Minibinder variants against a TetR C-terminal domain protein

The target is the transcriptional regulator TetR C-terminal Proteobacteria type domain-containing protein from Erythrobacteraceae.

Target sequence, possibly one domain of the protein: MRDHFTLRQIPSGALRDRLRVIGEAMVAFLSREEMIRFDRRIAAETEHEPEIGAAFLAAGPHRMKRNFGMLLAAMAEAGELALDDPELAAEQFASMCKGMGDIERRFGQPNDPAYNSKRIEGAVEVFCRAYAVDKCERN

Starting binder sequence: MARSESAADRLLRVLEEEEKEFKELKRRMEKDDDDDDDIRAAILMVMREFLEFFKPLVKAFFR

Folding the sequences together gives this model.
Amino acid sequence: MRDHFTLRQIPSGALRDRLRVIGEAMVAFLSREEMIRFDRRIAAETEHEPEIGAAFLAAGPHRMKRNFGMLLAAMAEAGELALDDPELAAEQFASMCKGMGDIERRFGQPNDPAYNSKRIEGAVEVFCRAYAVDKCERN
Amino acid sequence: MARSESAADRLLRVLEEEEKEFKELKRRMEKDDDDDDDIRAAILMVMREFLEFFKPLVKAFFR
């Protein structure tokens, strides 16, 4: 069945705003108390049963990297980014948004929301300086 | 000339296929009376959260 999707300009917010939304949503998801407890439990269970760790990675982190890489590749196809390796770029962006916050949450230190915002803004800035096509976005 | 599938359309299709995979895994687990049910359920919930996270974003970013 034919999709009614058109070939016009992809409607969305500015590149920086879209990346910020992604970073904020990811950090918010990872900051949920149940996700922090689950992360610790999976690490502990993996020590005794490596197949649990593999299943978690396939269902979550590896799938997220692959799908986010495809999203970045779509943005590159639209002319917004210049990428050599979309999955690596996805990992780079996600890593910068998480920073030390990922480890801090695992070891019981609540993140400062203001510093989370600063971390995400910095990730967007560095990412756009590296990969954005438009000079205004890279500036 | 025939139109090709966009990268955004490909991603949406992949997400729909993964949603089918999630539903099948959930169905199989509901039939399985394994002592590991809560861990496997939590892994599937992580998968569901990622799927629910990306699908609206792709639609908003690329139509």

Nothing here rests on experiment: all structures and binding effects are computational predictions.

1. The first variant carries L57F, in the binder's second helix, where the leucine only grazes target V21 and I22. Predicted affinity increases, and this variant takes over from the starting design as the reference. The phenylalanine rests against target V21, I22 and A25, while elsewhere binder R40 gains a salt bridge to target E51. The larger ring probably reaches a nonpolar surface that leucine leaves poorly covered in this pose.

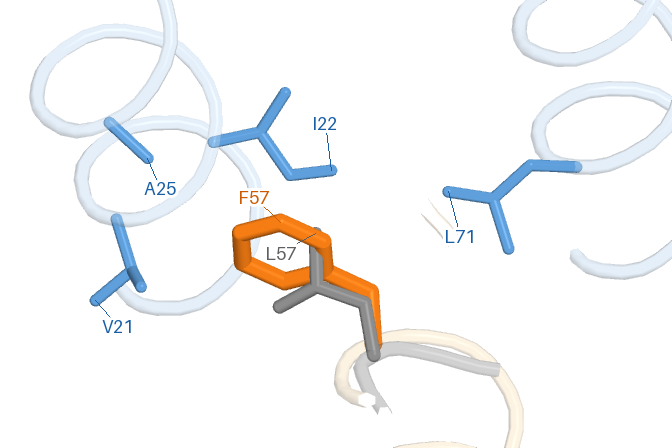
L57F is shown with target V21, I22, A25 and L71; in the close-ups the old side chain is gray, the new one orange and the target's residues blue. Here and below, any dashes link polar atoms that lie close in one sampled model; some don't hold up in repeat predictions, and the text doesn't count them.

2. F50L and V58S are made together in the second helix. Binder F50 lies against target F29, G60, P61 and M64, and V58 just brushes target L71. The pair is expected to reduce affinity, so the reference stays. L50 keeps G60 and M64 and adds R63 but gives up F29 and P61, while S58 has no lasting contact with the target. The smaller side chain at 50 or the loss of nonpolar surface at 58 could be responsible, and serine also favors a helix only weakly. The variant does not separate these possibilities.

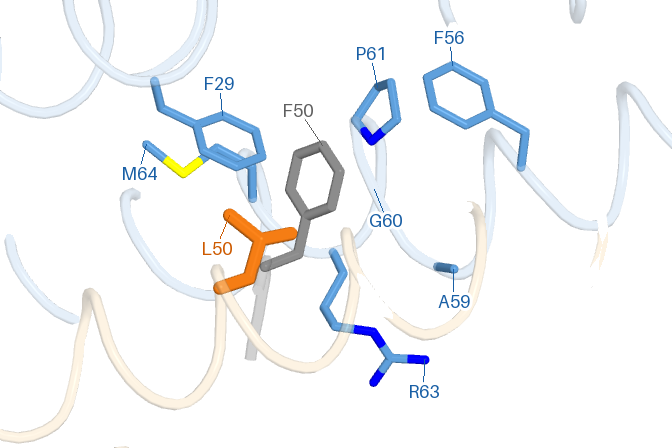
F50L is shown with target residues including F29, G60, P61, R63 and M64.

3. This variant combines F50I with F62Y, near the binder's C-terminus. F50 touches target F29, G60, P61 and M64, and F62 covers target L71, A74 and M75. Together the replacements are predicted to be helpful, and both enter the reference. I50 sits against target G60, R63 and M64, whereas Y62 makes no steady contact. The contacts do not explain the gain, since leucine at 50 reaches the same residues in variant 2. The branched shape of isoleucine may fit better, or the more polar tyrosine may suit an exposed chain end, but neither replacement can be credited alone.

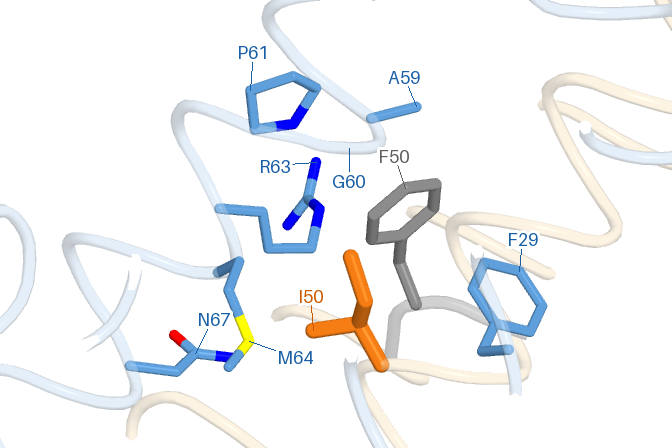
F50I is shown with target residues including F29, G60, P61, R63 and M64.

4. A42R replaces a second-helix alanine that touches target F38. Predicted affinity hardly moves, and the alanine is kept. The arginine still meets F38 and forms a hydrogen bond to the backbone of target E34, but it also brings its positive charge close to target R41. The new bond and the repulsion may offset each other, or both may count for little in a solvent-exposed spot.

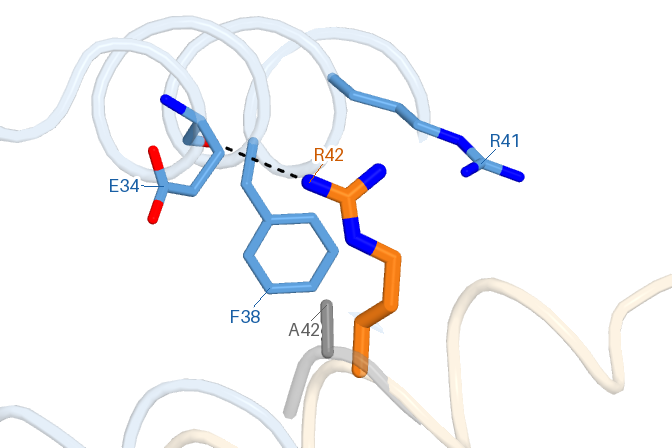
A42R is shown with target E34, F38 and R41.

5. V46L is paired with F57L, which restores the starting residue at 57. In the reference, binder V46 contacts target F29, M35 and F38, and F57 contacts target R18, I22 and L71. The combination is predicted to be harmless but no improvement, and it is not adopted. L46 lies against target F29, F56 and G60, and L57 against target L7, P11, I22 and L71. Both positions remain nonpolar and find partners, which probably preserves the packing. Either the ring at 57 matters less in this background than in variant 1, or L46 makes up for it.

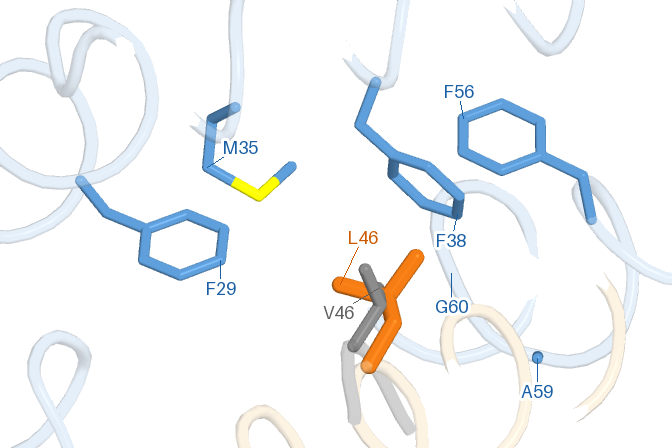
V46L is shown with target F29, M35, F38, F56, A59 and G60.

6. E21D shortens a first-helix glutamate that forms a salt bridge with target R63. The replacement is expected to hurt binding and is dropped. Aspartate has the same charge but holds no steady contact with the target, and binder I39 and I43 both lose touch with target I42. The likely reason is reach: with one methylene fewer, the carboxylate no longer pairs with the arginine. Aspartate is also less favorable than glutamate within a helix.

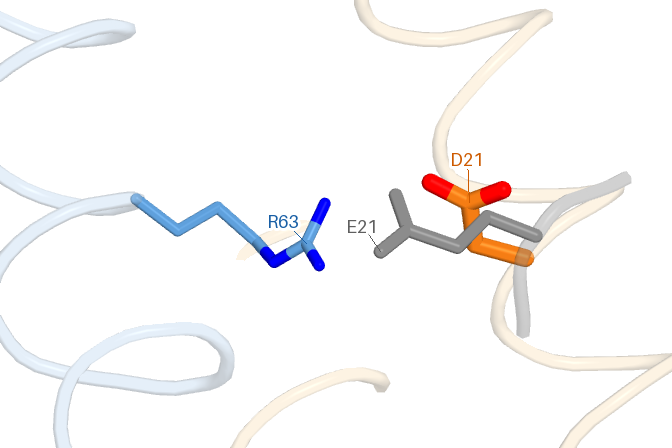
E21D is shown with target R63.

7. V14H changes a first-helix valine whose only target partner is M70. It is expected to enhance affinity, and the variant becomes the reference, carrying H14 along with I50, F57 and Y62. The histidine keeps M70, extends to target R66 and makes a hydrogen bond with target N67. This part of the target mixes nonpolar and polar groups, so a ring that can both pack and hydrogen bond plausibly suits it better than a short hydrocarbon side chain.

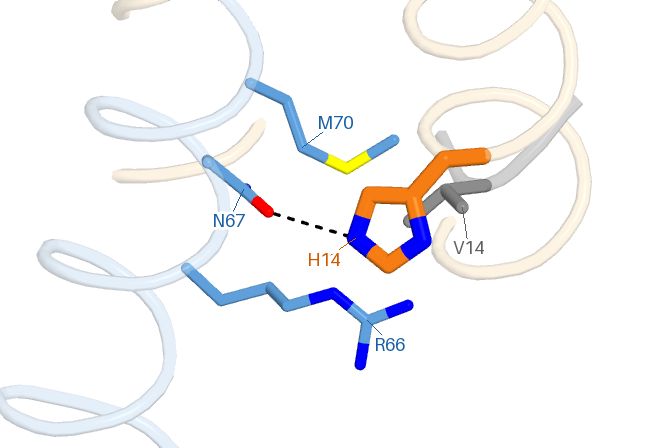
V14H is shown with target R66, N67 and M70.

8. I39Y and I50L replace two isoleucines of the second helix. Binder I39 nestles among target F38, R41, I42, E45 and I52, and I50 meets target G60, R63 and M64. Predicted affinity decreases, and both isoleucines stay. Y39 retains only I52, and nearby binder I43 loses target F38 and I42, while L50 has the same partners as I50. This suggests that tyrosine is too bulky for the site at 39 and loosens that end of the helix. Leucine at 50 may share the blame, however, as it also appears in the unfavorable variant 2.

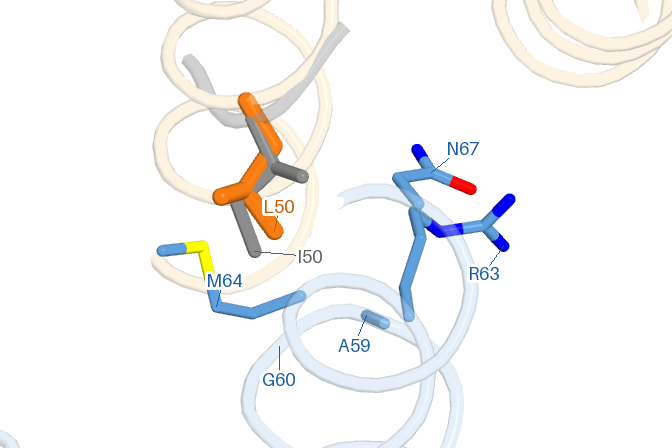
I50L is shown with target A59, G60, R63, M64 and N67.

9. V46L is now made alone, in a reference where the valine touches target M35 and F38. It is expected neither to help nor to hurt, so V46 remains. Leucine reaches target F29, F38, F56 and G60 but leaves M35, and binder I50 loses its contact with G60. The longer side chain seems to redistribute the packing without improving it. Its neutrality here also makes it a less likely source of compensation in variant 5.

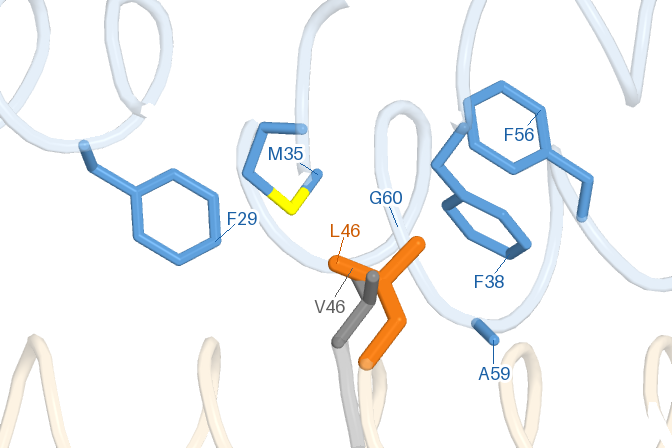
V46L is shown with target F29, M35, F38, F56, A59 and G60.

10. A42R is made again, this time with H14 present; the alanine still lies against target F38. Predicted affinity is essentially unchanged, and the reference stands. The arginine touches F38, with neither the hydrogen bond nor the close approach to target R41 seen in variant 4. The similar outcome with and without those interactions suggests that the charged tip contributes little, and that alanine already supplies the useful contact.

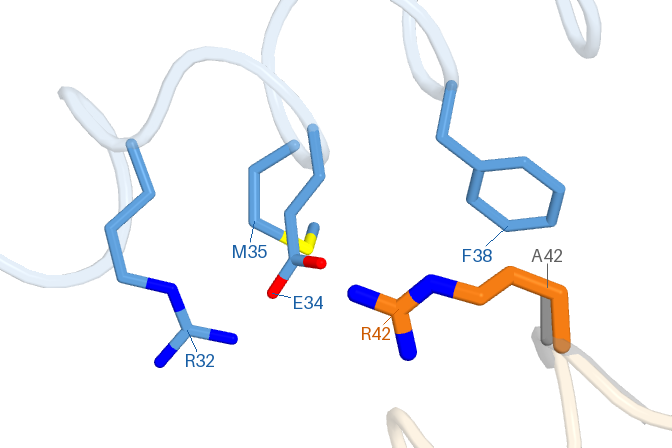
A42R is shown with target R32, E34, M35 and F38.

11. S6N, in the binder's N-terminal loop, is combined with E49N in the second helix. S6 barely reaches target E77, while binder E49 leans on target F29 and forms a salt bridge with target R32. The pair is predicted to be harmless, with no gain, and is not carried forward. N6 is as marginal a contact as the serine, and N49 keeps F29 without the salt bridge. That ion pair probably adds little, as is common where water competes for both charges.

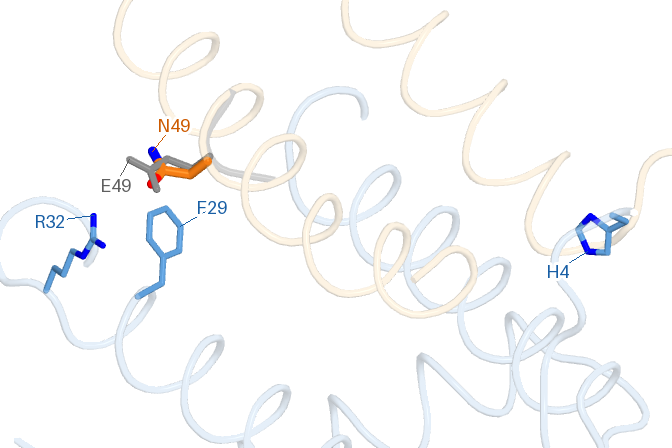
E49N is shown with target H4, F29 and R32.

12. L11A and E18R both fall in the first helix. Binder L11 rests on target M70 and L71, and E18 lies along target R63, forming a salt bridge with it and a hydrogen bond with target N67. The variant is predicted to be severely harmful and is discarded. The model cannot place this binder on the target with confidence, so there are no new contacts to interpret. Alanine removes most of a nonpolar side chain, and arginine would put a positive charge beside R63. Either could destabilize the complex, and their shares are unknown.

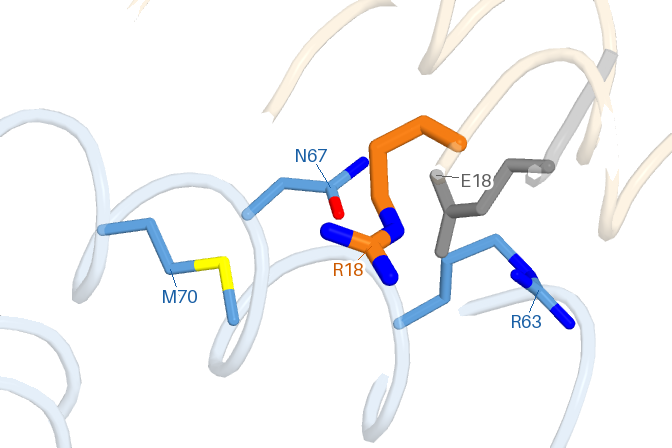
E18R is shown with target R63, N67 and M70.

13. This variant makes L15F in the first helix and F61A at the end of the second. L15 only skims target N67, whereas F61 spreads over target L71, A74 and M75. The replacements are expected to reduce affinity, and neither is kept. F15 now presses against N67, but A61 has no stable target contact. Uncovering the nonpolar patch under F61 is the more likely cause, and a ring against a polar asparagine would be a poor substitute. An effect of L15F itself cannot be excluded.

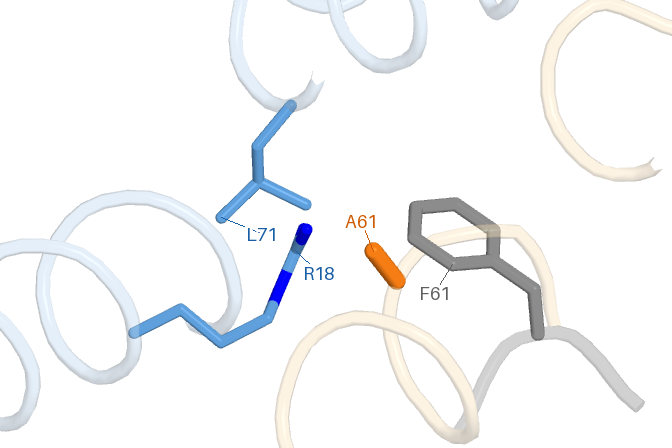
F61A is shown with target R18 and L71, with the old binder laid onto the new pose.

14. A2D puts a negative charge in the N-terminal loop, at an alanine with no steady target contact. The modelled affinity stays about level, and the reference is retained. The aspartate finds no partner either, so the position is probably too far from the interface for this charge to matter.

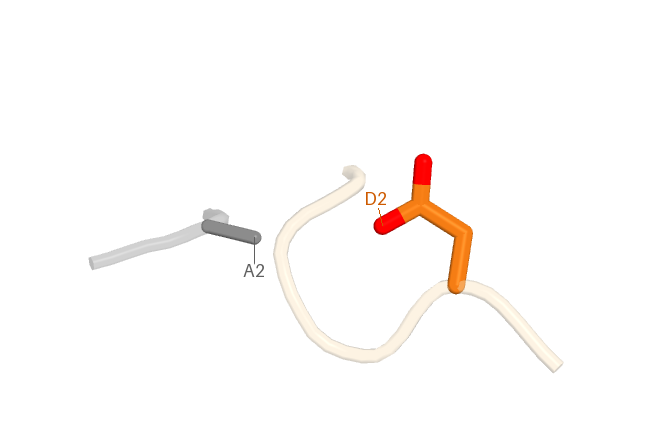
A2D is shown with the old binder laid onto the new pose and no target residue close enough to be drawn.

15. F54Y adds a hydroxyl to a second-helix ring that sits among target M64, N67, F68 and L71. This replacement is predicted to be harmful, so F54 stays. Tyrosine keeps N67, F68 and L71 but loses M64, and it forms no hydrogen bond with the target. The site is largely nonpolar, and the hydroxyl probably shifts the ring or becomes buried without a partner to repay its loss of water.

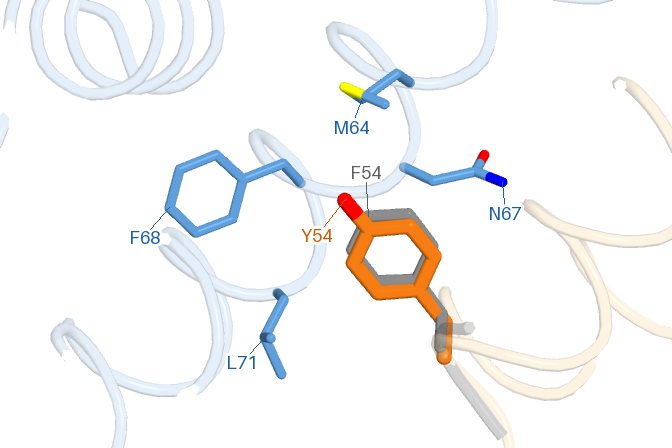
F54Y is shown with target M64, N67, F68 and L71.

16. E49Y replaces the binder glutamate that touches target F29 and pairs with target R32. No real change in affinity is expected, and the glutamate is kept. Tyrosine stays against F29 and exchanges the salt bridge for a hydrogen bond to the backbone of target A25. Taken with variant 11, this suggests a tolerant position, where glutamate, asparagine and tyrosine all maintain the F29 contact.

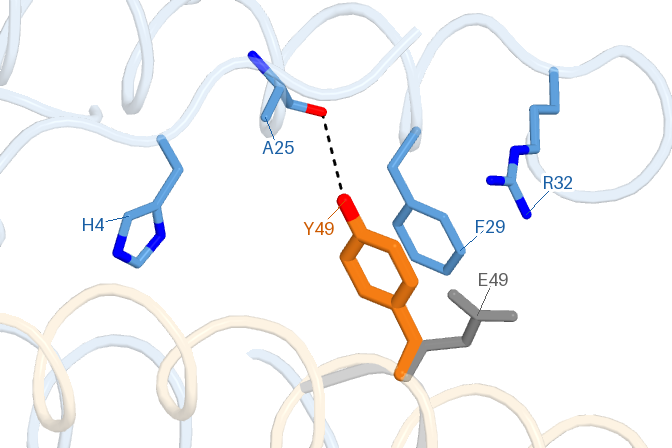
E49Y is shown with target H4, A25, F29 and R32.

17. E21W in the first helix accompanies A60L in the second. Binder E21 forms its salt bridge with target R63, while A60 has no regular contact with the target. Predicted affinity decreases, leaving the reference as it is. W21 does not settle against the target, and L60 gains a contact with target R18. The lost salt bridge is a plausible cause, because E21D alone also breaks it and is also unfavorable, although the effect of A60L is not isolated.

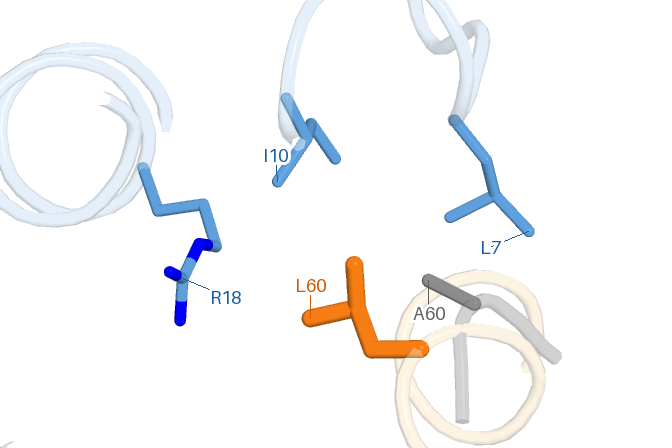
A60L is shown with target L7, I10 and R18.

18. L11S puts a small polar residue in place of the first-helix leucine that contacts target M70 and L71. It is expected to hurt binding badly and is rejected. Serine scarcely touches M70 and loses L71. Salt bridges appear from binder R10 to target E77 and from binder E18 to target R66, but they do not make up the predicted loss. L11 therefore looks like a main hydrophobic anchor, and its removal may account for much of the result in variant 12.

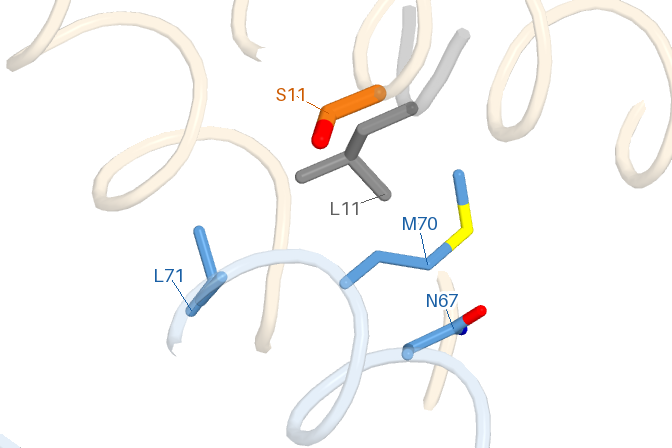
L11S is shown with target N67, M70 and L71.

The best design overall is variant 7, which differs from the start by V14H, F50I, L57F and F62Y. Its predicted binding is far better than that of the starting design, and its interface is modelled with confidence.

Final binder sequence: MARSESAADRLLRHLEEEEKEFKELKRRMEKDDDDDDDIRAAILMVMREILEFFKPFVKAFYR

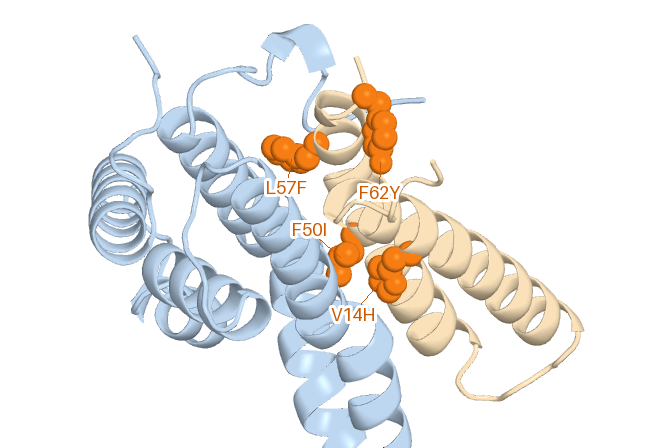
The whole final complex is shown with the target in pale blue, the binder in pale orange and the side chains that differ from the start as orange spheres.

The predictions favor a binder that covers the nonpolar surface around target M64, F68, M70 and L71. The clearest requirements are a sizeable hydrophobic side chain such as leucine at binder position 11, and phenylalanine rather than tyrosine at 54. Phenylalanine at 61 and isoleucine at 39 and 50 also appear in the best design and are worth keeping, though the evidence for them comes from paired replacements, as it does for tyrosine at 62. At 57, near target I22, phenylalanine is favored in the starting background, while leucine is tolerated in a later one alongside L46.

On the polar side of the interface, the predictions favor histidine at binder position 14, which packs against target R66 and M70 and hydrogen bonds to N67. They also favor glutamate at 21, long enough to reach target R63. Binder E18 engages R63 and N67 as well, although it is never replaced alone. Binder positions 2, 6, 42, 46 and 49 accept the replacements tried without predicted gain. The changes to avoid are a small or polar residue at 11, a hydroxyl on the ring at 54 and a shorter acid at 21, and probably also a bulky ring at 39, alanine at 61 or a positive charge facing target R63.